Nanobody variants against a Paenibacillaceae methyltransferase domain-containing protein

The target is a methyltransferase domain-containing protein from Paenibacillaceae: MKSNDSLLFLKSFVKSPKKVGSIIPSSRFLANAMVKQASWQENMTVAELGAGTGAITRYIQKNAHKSTIVLLFEMDQTMRTILQNEYPNFTSYPNAASLMNTMRNEGIDELDYIFSGLPFFNFERTLRTTLIEQIHQALKPGGQFIAFQYSLKMKKQLSEKFIIEKIVFVPLNIPSAYVYVCRKKESNN

The binder, a nanobody numbered sequentially along its chain, starts as: EVQLVESGGGLVQAGGSLRLFCAASGFIDSQDPRAWLRQAPGKRREWVAMIYEKGTTHYADSVKDRFTISRDNAKNTVSLQMNSLKPEDTAIYFCAAFDPLFGPSQEAIKHWGQGTQVTVSS

The two are predicted to dock like this:
């Protein structure tokens, strides 16, 4: 898959508000529900995929210890500029499909948590599988992938890679959102 | 009840200045981004200026360097200083609060004001 095609595909979902356009003004409840799933401690490293202009990022900042390293991924350059200015202590990058390469360049081996607002079910299957594999590889053993979707359609594919510990129903406006709390299995030696 | 109330509109000569104010009441989240939009006769509404919680701003190219958006989070107010006004700036100006989960689109707007008329005579 060409990197430009992957970036265009991710950007086209962010600009397709019909799937979320009738759900105004409840994103703070969804964002808080996602961030509350993590046990915030010192010296953590986390990423947010599809950060937008910071609806979830705001709650990450409120809950994270100041020692926490936060990587933000947002493809839209205008939104990344807003994120950089609003959250100058966090680092932002364009391509969530390059998560592992970005971590390597930053000297980060593994993440404690990955938060996502990406619309995985709407991605082409090859891109979706690639993103899920990178998320799984990026997490520490026992680390968690915390993602919202507007349906349960991702349950099967996520359960192939993760232990789904719970799916939290967040009854915002219609349609309601589901927060998947997924754990990477602990390592064997 | 949530309300946004604009004020400060009026008639001004080209080259002049006006300052618009927007007061929020009710349950408007003081952390949400704020914006000014405008609608000229026979035209679609357009974004004029945006300001995010911590003061980051974005302006339409047509008003950049002439207009300045600012906010006071403690008072839950937003203002728009408009300098070097042109007849093309004539419009109804709307204050808005929008949800940061979405990009800057009209579908992201949670609340609208009633609007205030600005008329720039040549």
């Amino acid at each position: 898959m060409k990197s430009n095609d992957s970036l265009l595909f991710l950007k086209s979902f962010v600009k397709s508000p019909k799937k979320v356009g009738s759900i105004i003004p409840s994103s703070r409840f969804l964002a808080n529900a996602m961030v509350k799933q993590a046990s915030w401690q010192e010296n953590m490293t986390v990423a947010e995929l599809g950060a937008g202009t910071g609806a979830i990022t705001r709650y990450i900042q409120k809950n994270a210890h100041k020692s926490t390293i936060v990587l933000l991924f947002e493809m839209d350059q205008t939104m990344r500029t807003i994120l950089q200015n609003e959250y100058p202590n966090f680092t932002s990058y364009p391509n969530a499909a390059s998560l592992m390469n970005t971590m390597r360049n930053e000297g980060i081996d593994e993440l404690d948590y990955i938060f996502s607002g990406l619309p995985f079910f709407n991605f082409e299957r090859t891109l979706r599988t690639t993103l899920i594999e990178q998320i799984h590889q990026a997490l520490k053993p026992g680390g968690q992938f915390i993602a919202f979707q507007y349906s349960l359609k991702m349950k099967k594919q996520l359960s192939e890679k993760f232990i789904i510990e719970k799916i939290v129903f967040v009854p915002l406006n219609i349609p309601s959102a589901y927060v998947y709390v997924c754990r990477k299995k602990e390592s064997n030696n | 009840e949530v309300q946004l109330v604009e004020s400060g509109g009026g008639l001004v000569q080209a080259g002049g200045s006006l300052r618009l104010f927007c007061a929020a009441s009710g349950f408007i989240d003081s952390q949400d981004p704020r914006a000014w939009l405008r609608q000229a006769p026979g035209k679609r509404r357009e974004w004029v200026a945006m300001i995010y919680e911590k003061g980051t701003t974005h302006y339409a190219d047509s008003v950049k360097d002439r207009f300045t958006i600012s906010r006071d989070n403690a008072k839950n107010t937003v203002s728009l200083q408009m300098n070097s006004l042109k007849p093309e700036d004539t419009a109804i100006y709307f204050c808005a609060a929008f949800d940061p989960l979405f990009g800057p689109s009209q579908e992201a707007i949670k609340h609208w004001g009633q609007g205030t008329q600005v008329t720039v005579s040549s």

Every structure and every effect on binding described here is computed rather than measured.

The first variant, with leucine in place of Asp99 in the binder's CDR3, is predicted to weaken binding greatly. The aspartate hydrogen-bonds to both the side chain and the backbone of target Ser27. A leucine side chain can make neither bond, which may explain why no reliable complex emerges. The starting design remains the parent, the best design so far and the basis of the next variant.

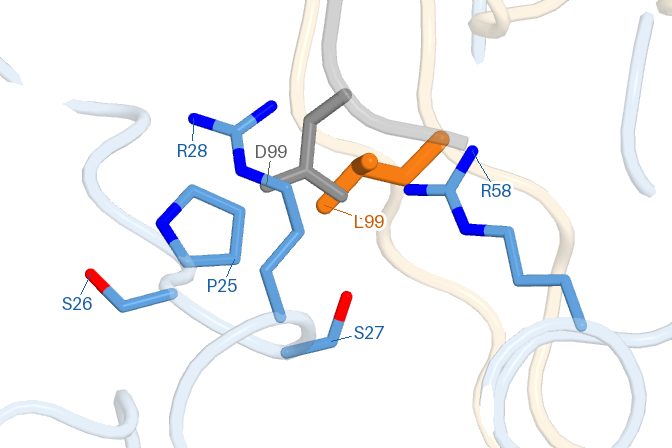
Leucine in place of Asp99, with the old side chain gray, the new one orange, and target residues including Ser26, Ser27 and Arg28 blue. Each close-up shows one of several predicted models, with close polar atoms joined by dashes; the text counts only contacts that most of the models share.

Histidine in place of Lys54 and leucine in place of both His58 and Pro100, spanning CDR2 and CDR3, are together predicted to weaken binding sharply. In the parent, Lys54 hydrogen-bonds to target Gln61 and Glu86, His58 grazes target Thr78, and Pro100 rests on target Ala55 while its backbone bonds to Thr53. The variant cannot be placed with confidence, and no single swap can be blamed.

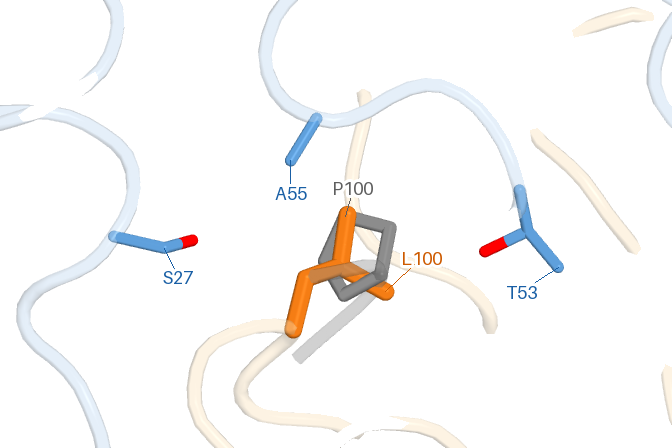
Leucine in place of Pro100, overlaid on the parent's pose, with target Ser27, Thr53 and Ala55.

With phenylalanine in place of Glu107 in CDR3, binding is predicted to weaken severely. The glutamate lies against target Pro17, and the variant has no dependable pose. Aromatic rings often pack well with proline, so this contact does not explain the loss.

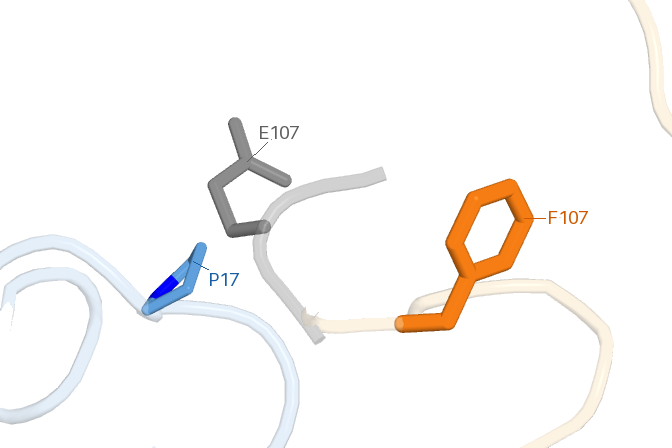
Phenylalanine in place of Glu107, overlaid on the parent's pose, beside target Pro17.

Arginine in place of Lys54 leaves predicted binding about the same and is not kept. It gives up the hydrogen bond to target Gln61, adds contact with Tyr87 and preserves the bonds to Glu86. Either long, positive side chain appears to serve.

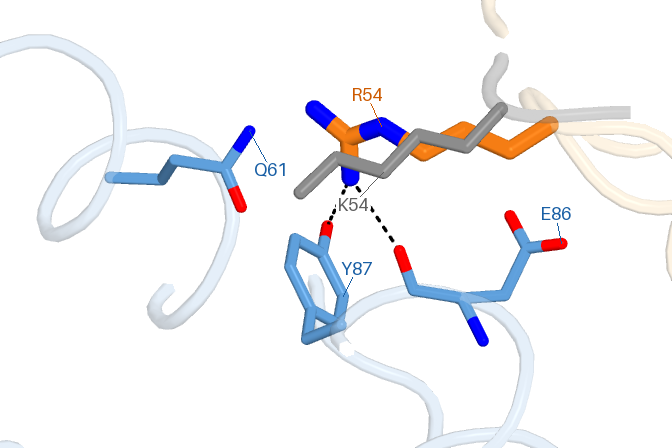
Arginine in place of Lys54, with target Gln61, Glu86 and Tyr87.

Glutamine in place of Tyr52 in CDR2, paired with serine in place of Pro100, is predicted to weaken binding greatly. The parent's tyrosine nestles against target Thr53, Ile82 and Glu86, whereas the variant finds no convincing fit. Losing the ring's broad surface or the proline's stiffening of CDR3 could each be responsible.

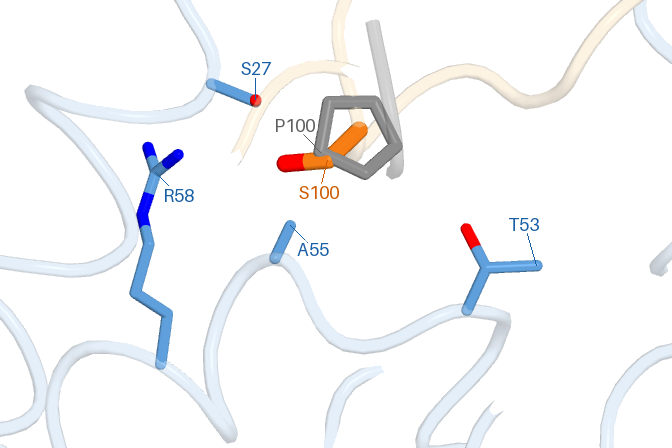
Serine in place of Pro100, overlaid on the parent's pose, near target Ser27, Thr53 and Ala55.

Tyrosine in place of Lys110 in CDR3 is predicted to strengthen binding, and this variant becomes the parent. The lysine contacts target Ile24 but holds its positive charge close to that of target Arg28. In a shifted pose, the tyrosine leans on target Pro25. A neutral ring probably relieves the repulsion while suiting this nonpolar stretch of loop.

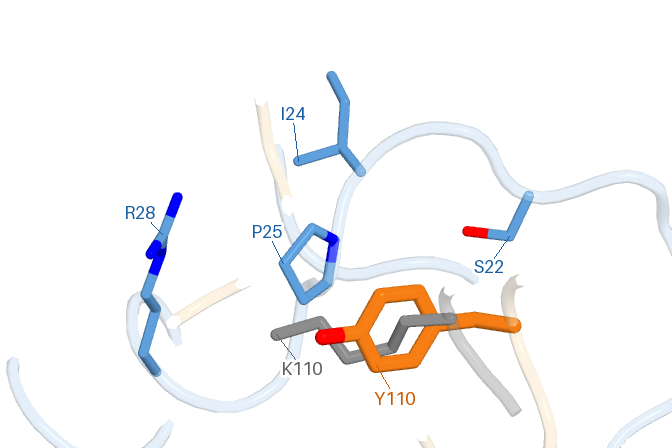
Tyrosine in place of Lys110, with target Ile24, Pro25 and Arg28.

Threonine in place of Phe27 in CDR1 and glutamine in place of Gly55 in CDR2 make little difference to predicted binding, and neither is retained. Phe27 only brushes target Ile23, Ile24, Pro25 and Arg28, and threonine brushes Pro25 alone. Binder position 55 stays at the fringe of target Glu86. The pose moves and binder Glu53 loses a salt bridge to target Arg58, at no evident net cost.

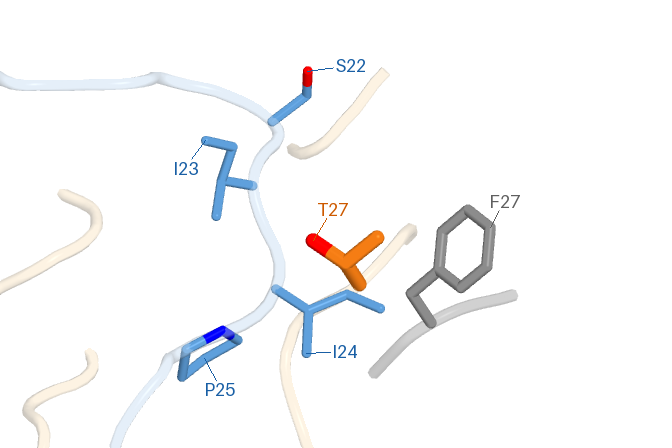
Threonine in place of Phe27, beside target Ile23, Ile24 and Pro25.

A variant with glycine in place of Gln31 in CDR1 and glutamate in place of Gln106 in CDR3 is predicted to strengthen binding, so both swaps carry forward. Gln31 hydrogen-bonds to target Lys62 and, through its backbone, to Arg58, which glycine scarcely reaches. Binder position 106 has no lasting contact before or after. The binder resettles, however, and its Asp29 gains a salt bridge to target Arg58. The benefit may therefore be indirect, and cannot be assigned to either swap.

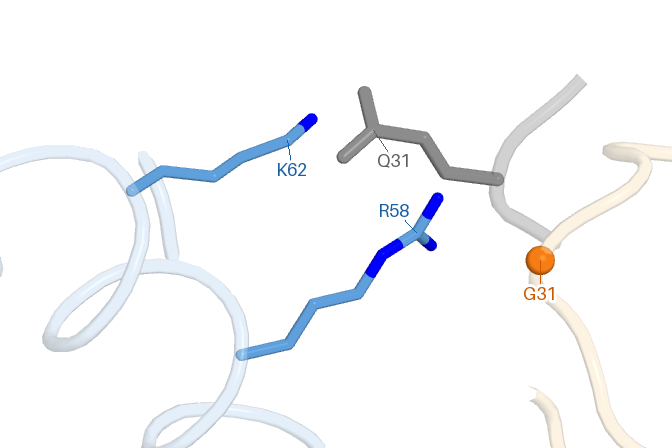
Glycine in place of Gln31, with target Arg58 and Lys62.

Histidine in place of both Thr56 and Tyr110, with methionine in place of Leu101, is predicted to weaken binding. In CDR2, His56 trades threonine's side-chain hydrogen bond to target Glu86 for one to Asn85. In CDR3, Met101 keeps leucine's contacts with target Ser27, Ala55 and Phe148 and adds Ile56, while either ring at position 110 makes only glancing contact. As the pose shifts, binder Asp29 meets target Arg28, but binder Asp32 loses its salt bridge to target Arg58, and Lys54 its bond to the backbone of target Glu86. These polar losses may outweigh the added packing, and the parent stands.

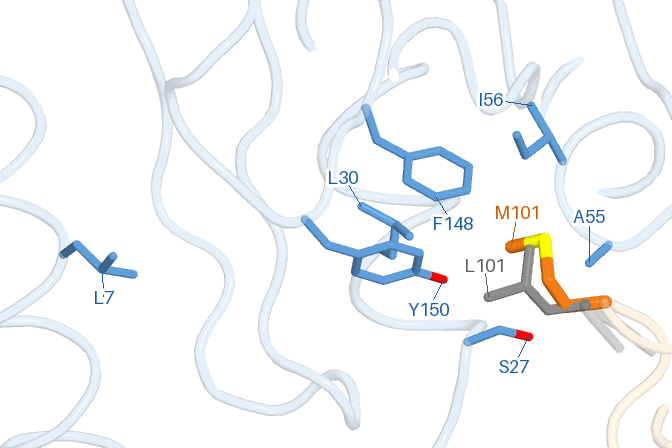
Methionine in place of Leu101, among target Ser27, Ala55, Ile56 and Phe148.

Leucine in place of Pro104 in CDR3 is predicted to leave binding essentially unchanged and is not adopted. The proline skims target Met79, and the leucine finds no steady partner. In the altered pose, binder Asp99 bonds to the backbone of target Ser26 and binder Phe102 meets target Pro175, without apparent advantage.

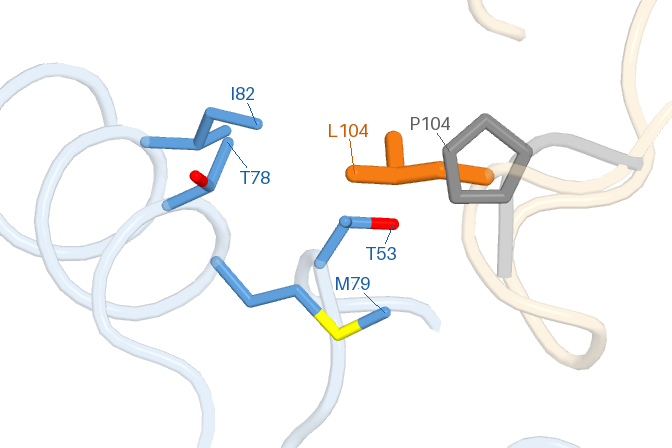
Leucine in place of Pro104, near target Thr78, Met79 and Ile82.

Combining isoleucine in place of Lys54, asparagine in place of Asp99 and tryptophan in place of Leu101 is predicted to weaken binding drastically. No trustworthy complex results, so only the parent's contacts offer clues. Isoleucine cannot reproduce lysine's side-chain hydrogen bonds, asparagine removes the charge facing target Ser26 and Ser27, and tryptophan may be too bulky beside target Ala55 and Phe148. Any of these could contribute.

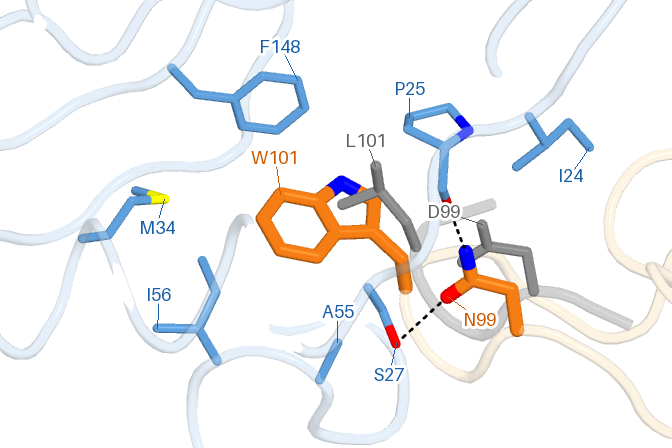
Tryptophan in place of Leu101 and asparagine in place of Asp99, with target Ser27, Ala55 and Phe148.

Glutamine in place of Gly31, with leucine in place of both His58 and Pro104, is predicted to strengthen binding and gives a new parent. The restored Gln31 again lies along target Arg58 and bonds to it through the backbone. Leu58 packs against target Thr78, where histidine has no stable contact, and Leu104 now reaches target Phe9 and Met79. The pose shifts, costing binder Glu53 a salt bridge to target Arg58. Added nonpolar contact plausibly explains the gain, but Leu104 alone is neutral, so any benefit from it seems to depend on the accompanying swaps.

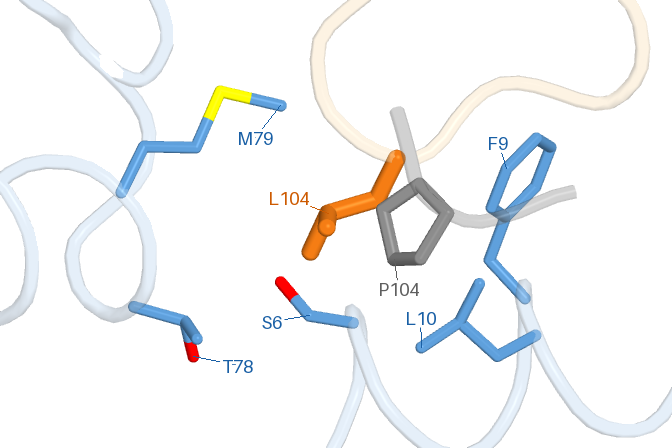
Leucine in place of Pro104, with the old binder overlaid on the new pose, near target Phe9, Thr78 and Met79.

With tyrosine in place of Lys54, leucine in place of Asp99 and serine in place of Pro100, binding is predicted to weaken greatly. The swaps remove side chains that engage target Gln61, Ser27 and Ala55, respectively, and the binder's placement becomes uncertain. Leu99 is highly damaging by itself in the starting design and may suffice to explain this result.

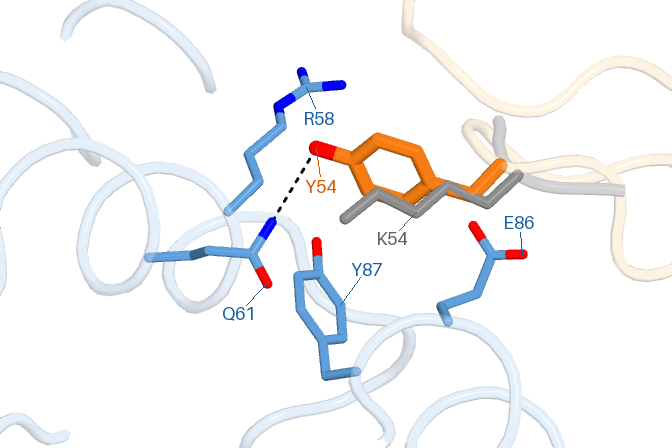
Tyrosine in place of Lys54, with target Gln61, Glu86 and Tyr87.

Within CDR2, phenylalanine in place of Tyr52, tyrosine in place of Glu53 and arginine in place of Tyr59 are jointly predicted to strengthen binding, and all pass into the parent. Phe52 keeps the packing against target Thr53, Ile82 and Glu86, suggesting that the hydroxyl is dispensable. Tyr53 retains the backbone hydrogen bond to target Glu86, and position 59 has no persistent contact in either form. These unchanged contacts leave the gain unexplained.

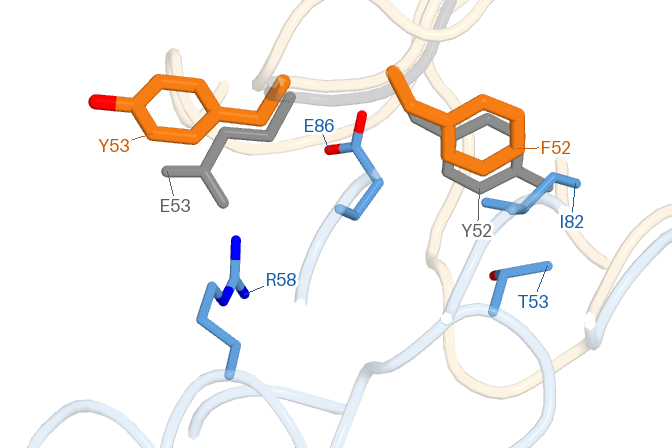
Phenylalanine in place of Tyr52 and tyrosine in place of Glu53, with target Thr53, Ile82 and Glu86.

Histidine in place of both Tyr53 and Thr56 is predicted to weaken binding sharply, so the parent is retained. Both positions keep their backbone bonds to target Glu86, but His56 loses threonine's side-chain bond and packing with that residue. A new contact between binder Tyr110 and target Ile23 evidently does not compensate. Both variants containing His56 lose this bond and fare worse, which points to a role for the threonine hydroxyl, although neither isolates it.

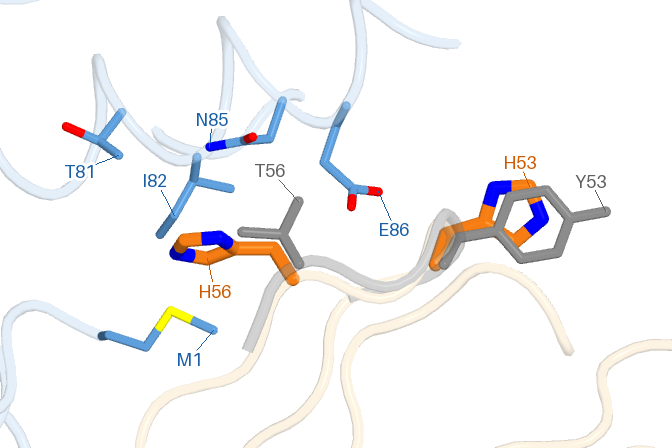
Histidine in place of Tyr53 and Thr56, with target Ile82, Asn85 and Glu86.

The best design overall differs from the start by Phe52, Tyr53, Leu58, Arg59, Leu104, Glu106 and Tyr110. Its interface is modelled with confidence, and it is predicted to bind far more strongly than the starting design: EVQLVESGGGLVQAGGSLRLFCAASGFIDSQDPRAWLRQAPGKRREWVAMIFYKGTTLRADSVKDRFTISRDNAKNTVSLQMNSLKPEDTAIYFCAAFDPLFGLSEEAIYHWGQGTQVTVSS

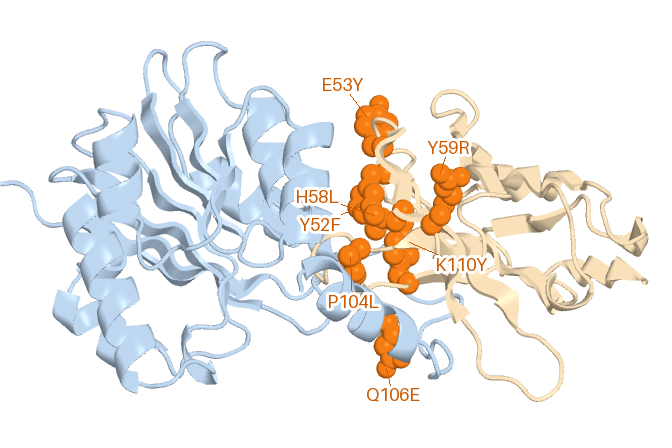
The final complex, with the target pale blue, the binder pale orange and side chains that differ from the start as orange spheres.

The predictions favor a binder that holds target Ser27, Thr53 and Ala55 with CDR3, and the helix bearing Ile82 and Glu86 with CDR2. In CDR3, single swaps support keeping the hydrogen-bonding Asp99 and, for unclear reasons, Glu107, while combined swaps suggest keeping the rigid Pro100 and aliphatic Leu101. CDR2 appears to want an aromatic ring at 52, a long positive side chain at 54 and a small hydroxyl-bearing one at 56. Around this core, the favored design sets Leu58 and Leu104 against target Thr78 and Met79, a neutral ring at 110 against target Pro25, and Asp29 and Asp32 opposite target Arg28 and Arg58. The predictions argue against hydrophobic replacements at binder positions 99 and 107, positive charge beside target Arg28 and, less certainly, histidine at binder position 56.